Scientist: The target is an antibiotic biosynthesis monooxygenase from Flavobacteriales.
Target sequence: MLDALIVRVVRLTFSPDKVAAFDALYGRFESRIQAQPGCRMVRAMKVSDHPCQRATLSFWETQEDLDTYRKSALFAEVWPAAKALFAAPPEAQSYELNGDVPGAIFGA
Starting antibody Fv, with each chain numbered sequentially from its own first residue: VH: EVQLVESGGGLVQPGGSLRLSCAASGFTLSSHYIHWVRQAPGKGLEWVASILSKYDITSYADSVKGRFTISADTSKNTAYLQMNSLRAEDTAVYYCARQMPYIPTSDSENDNFVLEYWGQGTLVTVSS VL: DIQMTQSPSSLSASVGDRVTITCRASQSIDLPVAWYQQKPGKAPKLLIYSTDYLQSGVPSRFSGSRSGTDFTLTISSLQPEDFATYYCQQDYGSRWTFGQGTKVEIK

In silico complex, binder last:
Amino acid sequence: MLDALIVRVVRLTFSPDKVAAFDALYGRFESRIQAQPGCRMVRAMKVSDHPCQRATLSFWETQEDLDTYRKSALFAEVWPAAKALFAAPPEAQSYELNGDVPGAIFGA
Amino acid sequence: EVQLVESGGGLVQPGGSLRLSCAASGFTLSSHYIHWVRQAPGKGLEWVASILSKYDITSYADSVKGRFTISADTSKNTAYLQMNSLRAEDTAVYYCARQMPYIPTSDSENDNFVLEYWGQGTLVTVSS
Amino acid sequence: DIQMTQSPSSLSASVGDRVTITCRASQSIDLPVAWYQQKPGKAPKLLIYSTDYLQSGVPSRFSGSRSGTDFTLTISSLQPEDFATYYCQQDYGSRWTFGQGTKVEIK
Repeated sequence: MLDALIVRVVRLTFSPDKVAAFDALYGRFESRIQAQPGCRMVRAMKVSDHPCQRATLSFWETQEDLDTYRKSALFAEVWPAAKALFAAPPEAQSYELNGDVPGAIFGA
Repeated sequence: EVQLVESGGGLVQPGGSLRLSCAASGFTLSSHYIHWVRQAPGKGLEWVASILSKYDITSYADSVKGRFTISADTSKNTAYLQMNSLRAEDTAVYYCARQMPYIPTSDSENDNFVLEYWGQGTLVTVSS
Repeated sequence: DIQMTQSPSSLSASVGDRVTITCRASQSIDLPVAWYQQKPGKAPKLLIYSTDYLQSGVPSRFSGSRSGTDFTLTISSLQPEDFATYYCQQDYGSRWTFGQGTKVEIK
């Protein structure tokens, strides 16, 4: 059983000509982000009825693990590449999951 | 030692074309953002375009979109700016510059990307 | 797009003076700003990034600060090599914009 996981949602908006480039970029990095210490899952999501919007959803064992990723060399490579594709400022928020959710979602 | 050397500027008539080159040395060009920034005589700085060729990411200012194309040849460690349909208002010194490698902070949403190394510029004059 | 308006457009000062240049964003945003120095016939040189971080090799008499939408470059004691034009820059929304510049001249 996990203590409260950290969930990070990052909402992204693209111009129509940049969204495919983001999907390709994300596909290049997903497995490397997944391999970060304490990362339980990372996924990109399409926003229903908004074809030029994406969100990323990631789950971290601790806030320290998320903070370490955000200071990492990998993040230093990923973020500048992604930011050049945005049409609007990103919106990001971290959440603590309620403690009643079992870890079975990730096969843990 | 990081160096950027622009070339290819000159006199061209309205509607004409030029290709600028930015020869990079002291670093691998494909791993860094390369920017073009221009400065009309007696005026301020205007960002034109950027490329991160490792991921085929390009961006353009609205004033040049559709007319200018930024590209790179990694075998020559050189970036290019193809300028088509030139207008008098495109007259400027064109600088290439390398974006400073990103150093993550606790507030990544508000990070400031900046140009740490600049070439000496090449003059483009668009005149009848 | 975010417009960056610098003030003053020019100023005259003497060696040793404290000089302050302001760059104002057109919208209330919480984004950092960079500062560049440019001498006649030369390329710009990065001075400050992320509002108040001094670039390597830049003298400590240069500093940056922020109050709301106003960003300030300060030269605490102006030196002969500091007579130049100064530009602020932001990259909000992946659209890079520069202020129009502030020329610092010898009084």
Everything here is computational: the structures are modelled, and each outcome rests on a prediction model's score for the interface, not on an assay. Take heavy-chain Y55F in CDR-H2 first. Does it raise binding?

Colleague: It doesn't; predicted binding is flat, so the baseline stays. Heavy-chain Tyr55 lies against target Leu25, Arg28, Phe29 and Glu77, and also hydrogen-bonds to Glu77. Phe55 gives up that hydrogen bond and the Leu25 contact, keeps the other three neighbors and adds Ala81. My inference is that the aromatic ring matters more here than the hydroxyl.

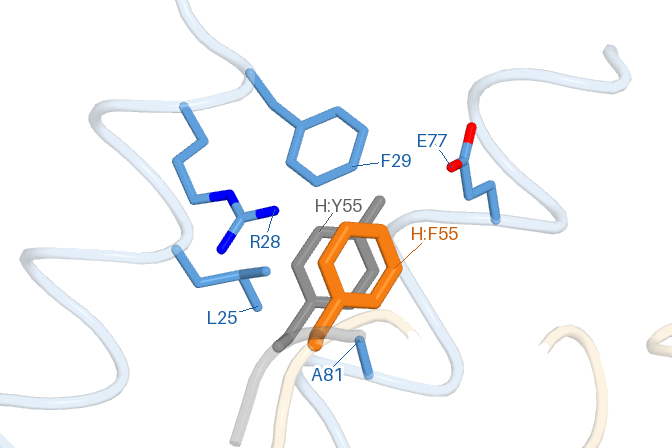
Heavy-chain Y55F, with the old side chain in gray, the new one in orange, and target Leu25, Arg28, Phe29, Glu77 and Ala81 in blue. The close-ups each come from a single predicted structure, whose polar contacts are dashed; the text goes by what most predictions agree on, which may be fewer bonds.

Scientist: Next, heavy-chain E109Y + D111E, both in CDR-H3. In terms of binding, is this mutant an improvement or a regression?

Colleague: Neither; it is predicted to perform on par, and the baseline is unchanged. Glu109 forms salt bridges with target Arg8 and Arg70 and touches Ala92. Tyr109 trades those charge pairs for packing on Trp79, Pro90 and Ala92. At 111, the backbone hydrogen bond to target Lys83 survives the replacement. Presumably the new nonpolar contact at 109 roughly repays the lost charge pairing, though the two replacements are not separated.

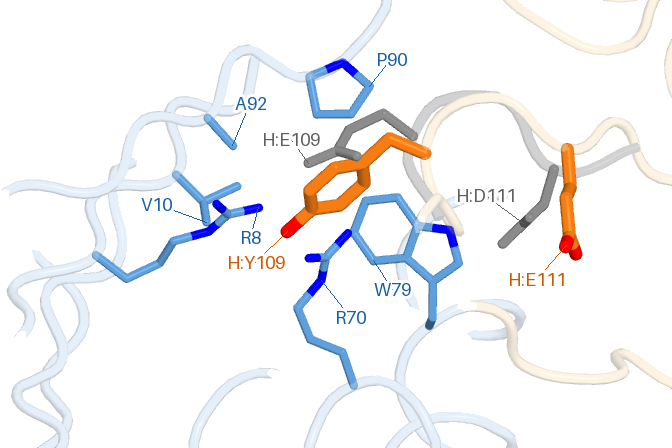
Heavy-chain E109Y and D111E, shown with target Arg8, Val10, Arg70, Trp79, Pro90 and Ala92.

Scientist: What about heavy-chain S59E, in CDR-H2? Will the target be bound less tightly?

Colleague: No, equally tightly, by the prediction, so the baseline holds. Ser59 has only marginal contact with target Lys18 and Ala84, whereas Glu59 forms a salt bridge with Lys18. Opposite charges suit each other, but a pair exposed to water may contribute little, which would fit the flat result.

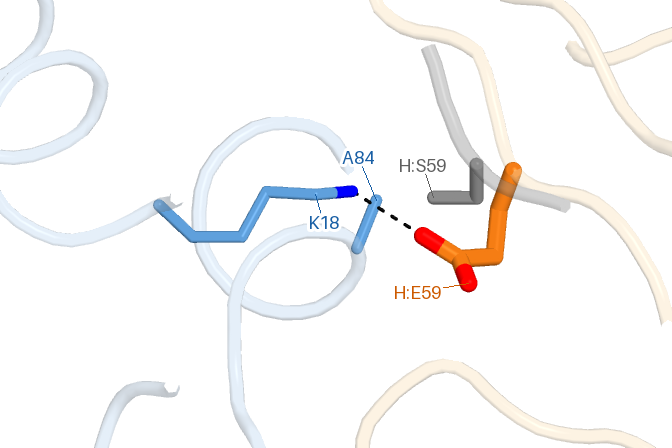
Heavy-chain S59E, shown with target Lys18 and Ala84.

Scientist: Now three replacements together in CDR-H3: heavy-chain P104A + T105V + E109P. Is this mutant an improvement over the baseline?

Colleague: Yes, a predicted improvement, and all three carry forward. Pro104 sits on target Lys71, Phe75 and Ala76; the smaller Ala104 touches Arg70 instead. Position 105 has no steady target contact before or after. At 109, the salt bridges to Arg8 and Arg70 disappear, while Pro109 packs on Trp79, Pro90, Glu91 and Ala92 and adds a backbone hydrogen bond to Trp79. Nearby, the backbones of heavy-chain Asp107 and Ser108 now hydrogen-bond to Arg8 and Arg70. A nonpolar proline plausibly suits the Trp79 and Pro90 surface, but nothing here isolates its share of the gain.

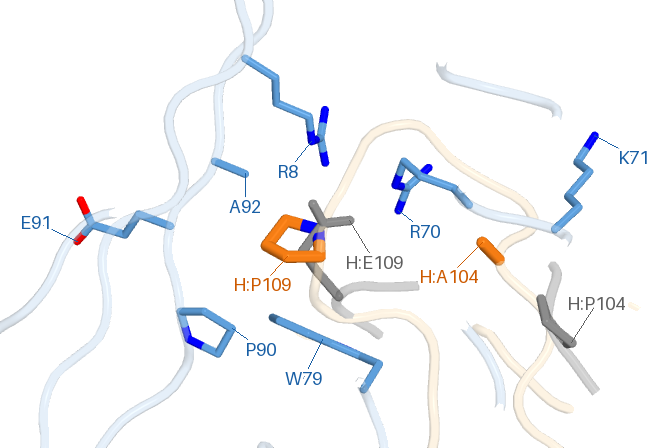
Heavy-chain E109P and P104A, shown with target Arg8, Arg70, Lys71, Trp79, Pro90, Glu91 and Ala92.

Scientist: On that new baseline, could heavy-chain Y33L, in CDR-H1, give the binder a tighter hold on the target?

Colleague: Yes, a tighter hold is predicted, and Leu33 joins the baseline. Tyr33 hydrogen-bonds to the backbone of target Pro80 and packs on Pro80 and Ala84. Leu33 keeps only the Pro80 packing, yet heavy-chain Ile57 gains Ala84 and Leu85, and heavy-chain Tyr55 regains Leu25. As this replacement is tested alone, the gain belongs to it. The likely reason is that a purely nonpolar side chain suits this nonpolar patch.

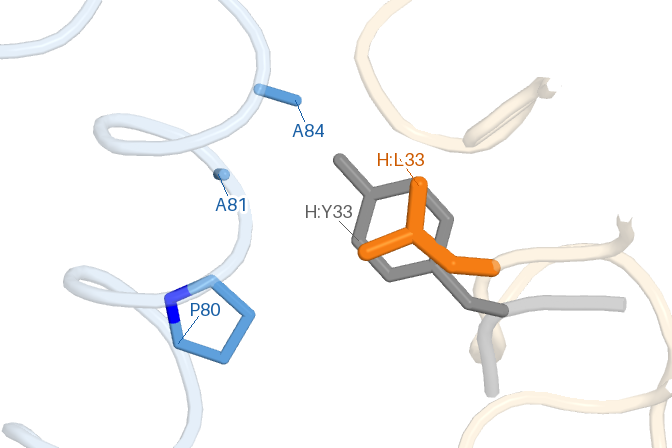
Heavy-chain Y33L, shown with target Pro80, Ala81 and Ala84.

Scientist: Does heavy-chain D107W, in CDR-H3, raise binding?

Colleague: It doesn't; the predicted effect is flat, and Asp107 stays. Asp107 offers a backbone hydrogen bond to target Arg8. Trp107 lacks it but packs on Asp67 and Arg70. Ser108's backbone hydrogen bond to Arg70 also goes, as does the one from light-chain Tyr92 to the backbone of Ala87. The added aromatic surface may simply offset those losses.

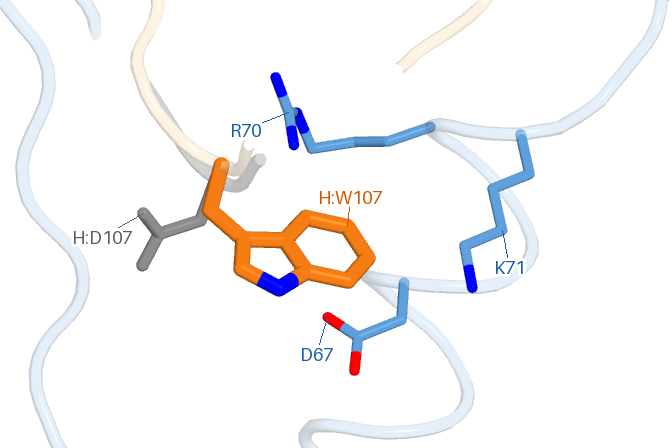
Heavy-chain D107W, shown with target Asp67, Arg70 and Lys71.

Scientist: Consider heavy-chain L33Y + P109E, which puts the starting residues back at both positions. Improvement or regression?

Colleague: A regression, and a large one by the prediction, so the baseline keeps Leu33 and Pro109. Tyr33 recovers its hydrogen bond to the backbone of target Pro80, and Glu109 recovers its salt bridges with Arg8 and Arg70. Against that, position 109 no longer packs on Pro90 or Glu91, Ile57 drops Ala84 and Leu85, and heavy-chain Ser59 loses a hydrogen bond to the backbone of Ala84. It seems the restored polar contacts don't make up for the lost packing. The earlier Y33L result implicates position 33, but the cost can't be divided between the two.

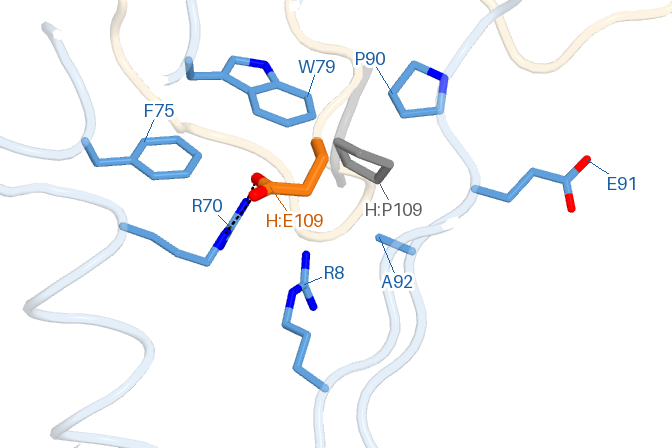
Heavy-chain P109E, shown with target Arg8, Arg70, Phe75, Trp79, Pro90, Glu91 and Ala92.

Scientist: Here is a pair across both chains: heavy-chain Y55D + light-chain Y92I, the second in CDR-L3. Will the target be bound less tightly?

Colleague: No, about equally tightly, as predicted; the baseline doesn't change. Asp55 exchanges the tyrosine's broad packing and its Glu77 hydrogen bond for a salt bridge with target Arg28. Light-chain Tyr92 packs on Ala87, Ala88 and Pro89 and hydrogen-bonds to the backbone of Ala87, while Ile92 retains only Pro89. The new charge pair may compensate for lost contacts, but the pair hides what each replacement does.

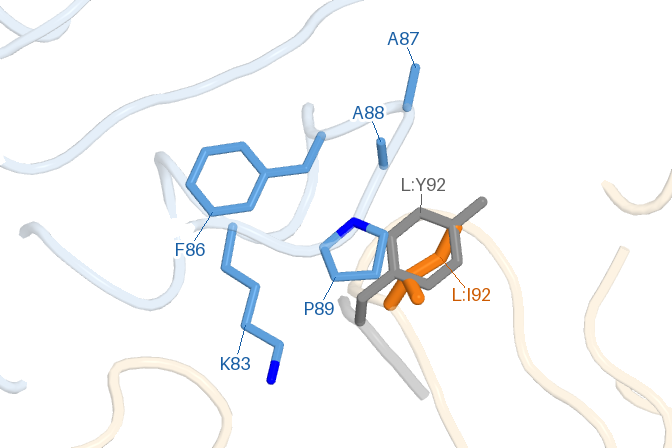
Light-chain Y92I, shown with target Lys83, Phe86, Ala87, Ala88 and Pro89.

Scientist: Heavy-chain Y55L + F113W changes CDR-H2 and CDR-H3. Is it an improvement over the baseline?

Colleague: No, it's a predicted step backward, and neither replacement is kept. Leu55 makes only slight contact with target Leu25, Arg28 and Ala81, losing Phe29 and Glu77. Trp113 keeps Phe113's packing on Pro80 and Lys83 and adds Ala84. Heavy-chain Asp111 even gains a hydrogen bond to Trp79 and a salt bridge with Lys83, but Leu33 comes away from Pro80. The loss of the aromatic ring at 55 is a plausible cause, not an isolated one.

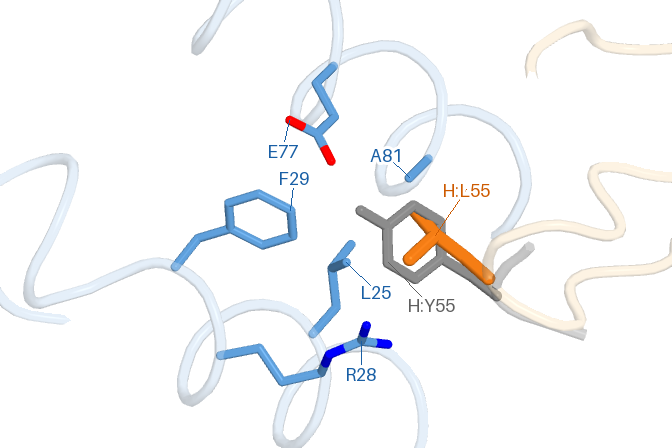
Heavy-chain Y55L, shown with target Leu25, Arg28, Phe29, Glu77 and Ala81.

Scientist: Could heavy-chain Y102R + D107G with light-chain L31M give a tighter hold?

Colleague: No, a much looser hold is predicted, and the baseline stands. Heavy-chain Tyr102 packs on target Phe75, Ala76, Trp79 and Pro80; Arg102 has no steady contact at all. Gly107 loses the backbone hydrogen bond to Arg8. Light-chain Met31 still rests on Pro89, as Leu31 does. Swapping an aromatic ring for a charged chain beside such a nonpolar pocket is the likeliest problem, though the three changes arrive together.

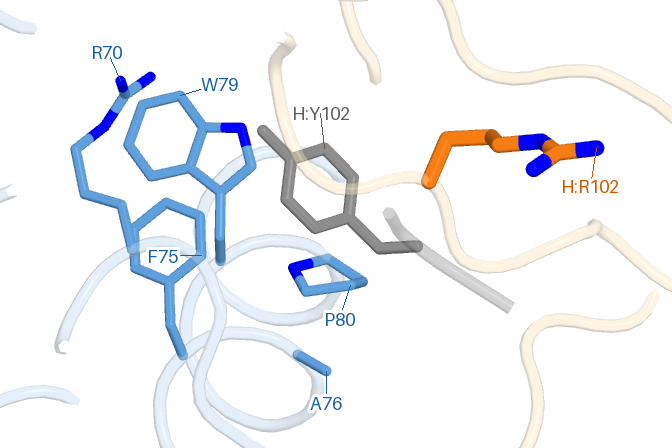
Heavy-chain Y102R, shown with target Arg70, Phe75, Ala76, Trp79 and Pro80.

Scientist: Does heavy-chain Y55I + Y102D with light-chain Y92I raise binding?

Colleague: It doesn't; it lowers predicted binding greatly, so none of it is kept. Ile55 holds on to target Ala81 alone. Asp102 only grazes Phe75, Trp79 and Pro80, where Tyr102 packs firmly. Light-chain Ile92 keeps Ala87 and Pro89. A small acidic side chain is a poor match for that nonpolar pocket, which makes position 102 a suspect again. Light-chain Y92I appears in an earlier mutant that holds level, so it seems less likely to be the main cause.

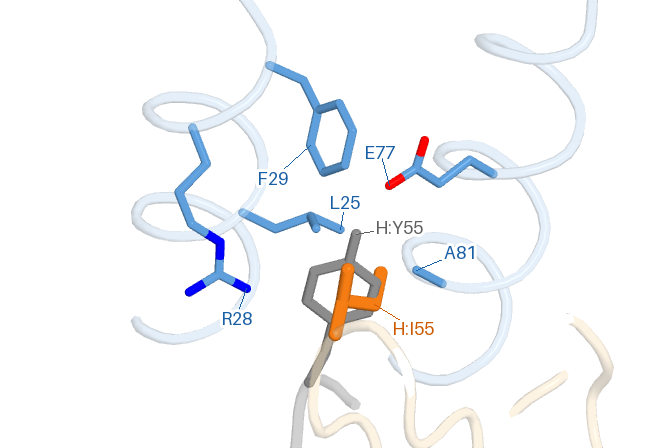
Heavy-chain Y55I, shown with target Leu25, Arg28, Phe29, Glu77 and Ala81.

Scientist: Three light-chain replacements in CDR-L3 now: D91H + Y92K + S94K. Improvement or regression?

Colleague: A regression, predicted to be large; the baseline is retained. Before the change, Asp91 lies near target Lys83, Tyr92 packs on Ala87, Ala88 and Pro89, and Ser94 hydrogen-bonds to the backbone of Phe86. Afterward the model can't place the binder reliably, so no new contacts can be read. One inference is that removing an acid and adding two lysines near Lys83 brings like charges together.

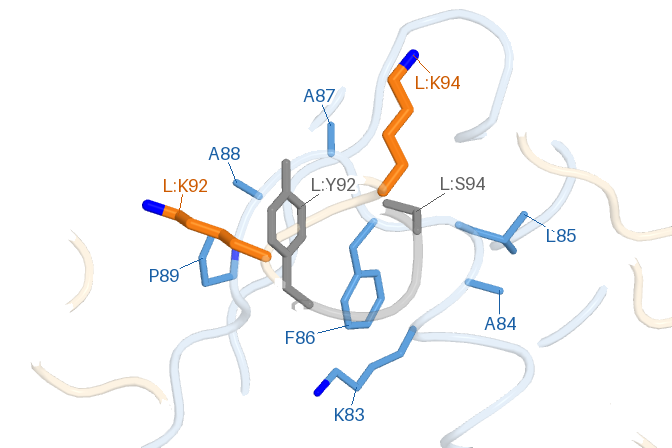
Light-chain Y92K and S94K, laid onto the earlier design's pose, with target Lys83, Ala84, Leu85, Phe86, Ala87, Ala88 and Pro89.

Scientist: Take heavy-chain F113A + light-chain R95V, in CDR-H3 and CDR-L3. Will the target be bound less tightly?

Colleague: No, more tightly, according to the prediction, and both replacements enter the baseline. Phe113 packs on target Pro80 and Lys83, while Ala113 hardly reaches Lys83. Light-chain position 95 has no steady contact either way. Heavy-chain Asp111 gains a hydrogen bond to Trp79 and a salt bridge with Lys83, but it gains the same in the weaker Y55L + F113W mutant. The contacts therefore don't fully explain this result, or say which replacement helps.

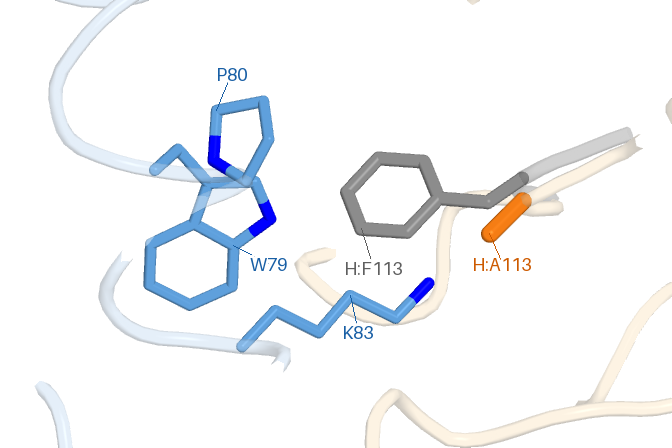
Heavy-chain F113A, shown with target Trp79, Pro80 and Lys83.

Scientist: With those in place, is light-chain I29V, in CDR-L1, an improvement over the baseline?

Colleague: No, it's predicted to be on par, so Ile29 remains. Both side chains pack on target Pro89. Valine is slightly smaller but equally nonpolar, which probably explains why so little changes, even though heavy-chain Ser106 loses a backbone hydrogen bond to Arg70.

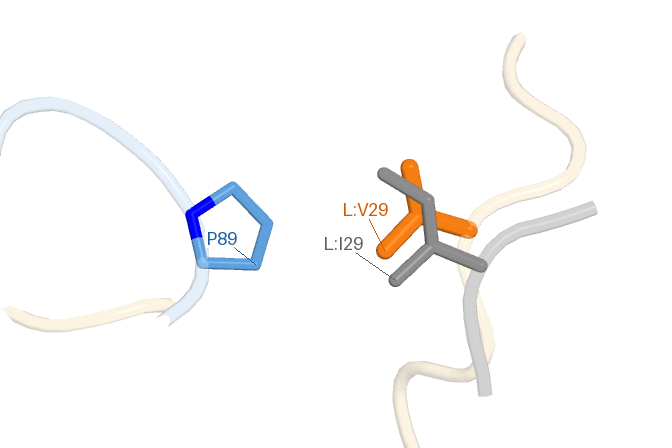
Light-chain I29V, shown with target Pro89.

Scientist: Could light-chain S94L give a tighter hold?

Colleague: No, a looser hold is predicted, and Ser94 stays. Its side chain hydrogen-bonds to the backbone of target Phe86. Leu94 can't do that; it packs on Lys18, Leu85 and Phe86, with a backbone-to-backbone hydrogen bond to Phe86. Elsewhere, heavy-chain Pro109 loses Glu91 and Ser106 its hydrogen bond to Arg70. A small polar side chain appears to suit this spot better than a bulky nonpolar one.

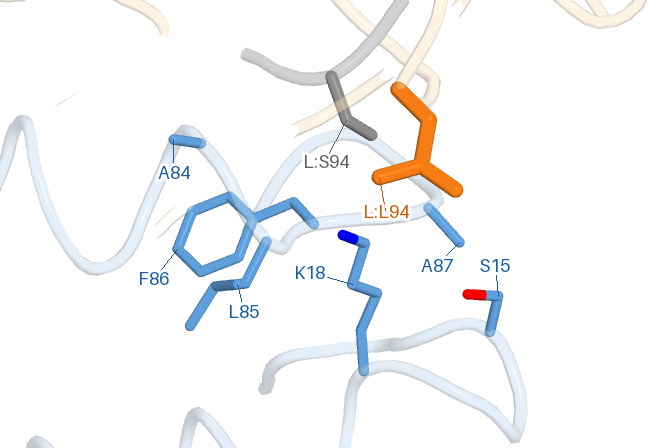
Light-chain S94L, shown with target Ser15, Lys18, Ala84, Leu85, Phe86 and Ala87.

Scientist: Does light-chain L31R, in CDR-L1, raise binding?

Colleague: It doesn't; it lowers predicted binding, and Leu31 is kept. Both residues pack on target Pro89, and heavy-chain Leu33 even gains Ala84. The contact list alone doesn't show the cost, but a charged side chain is probably a poorer partner for proline than leucine is.

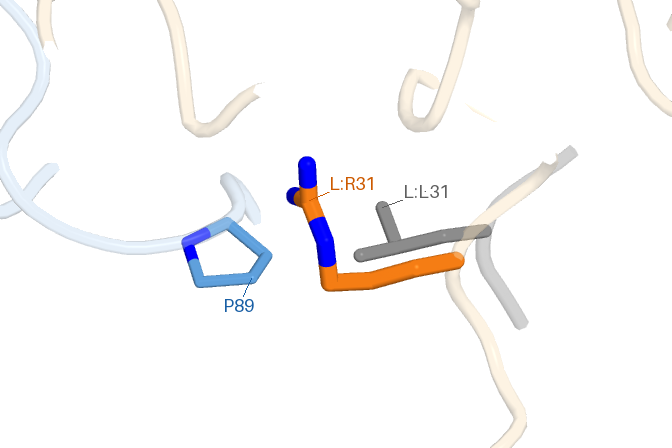
Light-chain L31R, shown with target Pro89.

Scientist: And heavy-chain S106D, in CDR-H3: improvement or regression?

Colleague: Neither; it is predicted to perform on par, and Ser106 stays. The hydrogen bond to target Arg70 comes from the backbone at 106 and is there with either residue. That would explain why the side chain matters so little.

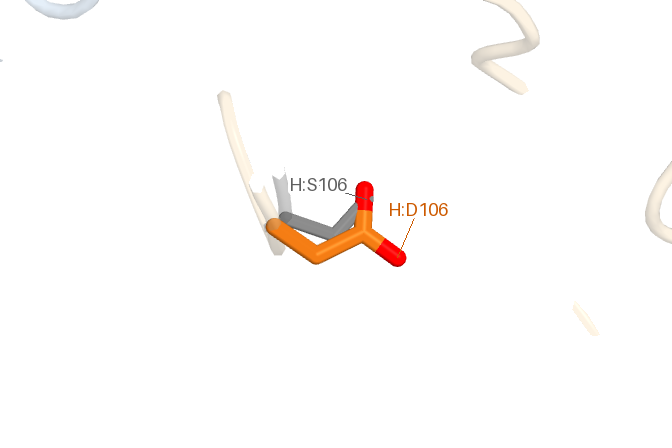
Heavy-chain S106D, with no target residue close enough to be drawn.

Scientist: Which design is best overall, then?

Colleague: The one that takes in heavy-chain F113A + light-chain R95V, on top of heavy-chain P104A, T105V, E109P and Y33L. It is predicted to be far better than the start.
Final sequence: VH: EVQLVESGGGLVQPGGSLRLSCAASGFTLSSHLIHWVRQAPGKGLEWVASILSKYDITSYADSVKGRFTISADTSKNTAYLQMNSLRAEDTAVYYCARQMPYIAVSDSPNDNAVLEYWGQGTLVTVSS VL: DIQMTQSPSSLSASVGDRVTITCRASQSIDLPVAWYQQKPGKAPKLLIYSTDYLQSGVPSRFSGSRSGTDFTLTISSLQPEDFATYYCQQDYGSVWTFGQGTKVEIK

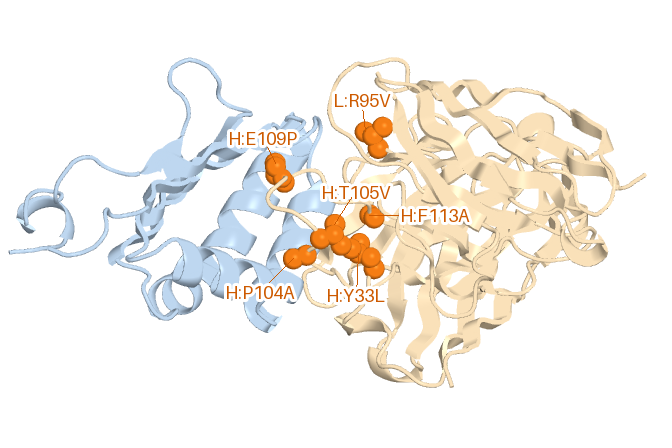
The whole final complex, with the target in pale blue, the binder in pale orange, and the side chains that differ from the start as orange spheres.

Scientist: What does this target want from a binder?

Colleague: The predictions favor a largely nonpolar interface with a few well-placed polar contacts. Heavy-chain 102 should stay aromatic, to fill the pocket formed by target Phe75, Ala76, Trp79 and Pro80; both mutants that put a charge there fall far back, though always with other changes. Heavy-chain 33 favors leucine over tyrosine against Pro80, the clearest single gain. Proline at heavy-chain 109 fits the Trp79 and Pro90 surface, with its credit still shared.

At heavy-chain 55, an aromatic ring is the safe choice. Phenylalanine holds level, and so does aspartate in a pair, while leucine and isoleucine appear only in weaker mixes. Heavy-chain 111 should stay acidic, facing Lys83.

On the light chain, positions 29 and 31 need nonpolar side chains against Pro89, and arginine at 31 is best avoided. Position 94 favors serine, which reaches the backbone of Phe86, over leucine. Extra positive charge around light-chain 91 to 94, close to Lys83, looks risky, although those replacements are tested only together. Heavy-chain 59 and 106 tolerate an acid without gaining from it, so effort is better spent elsewhere.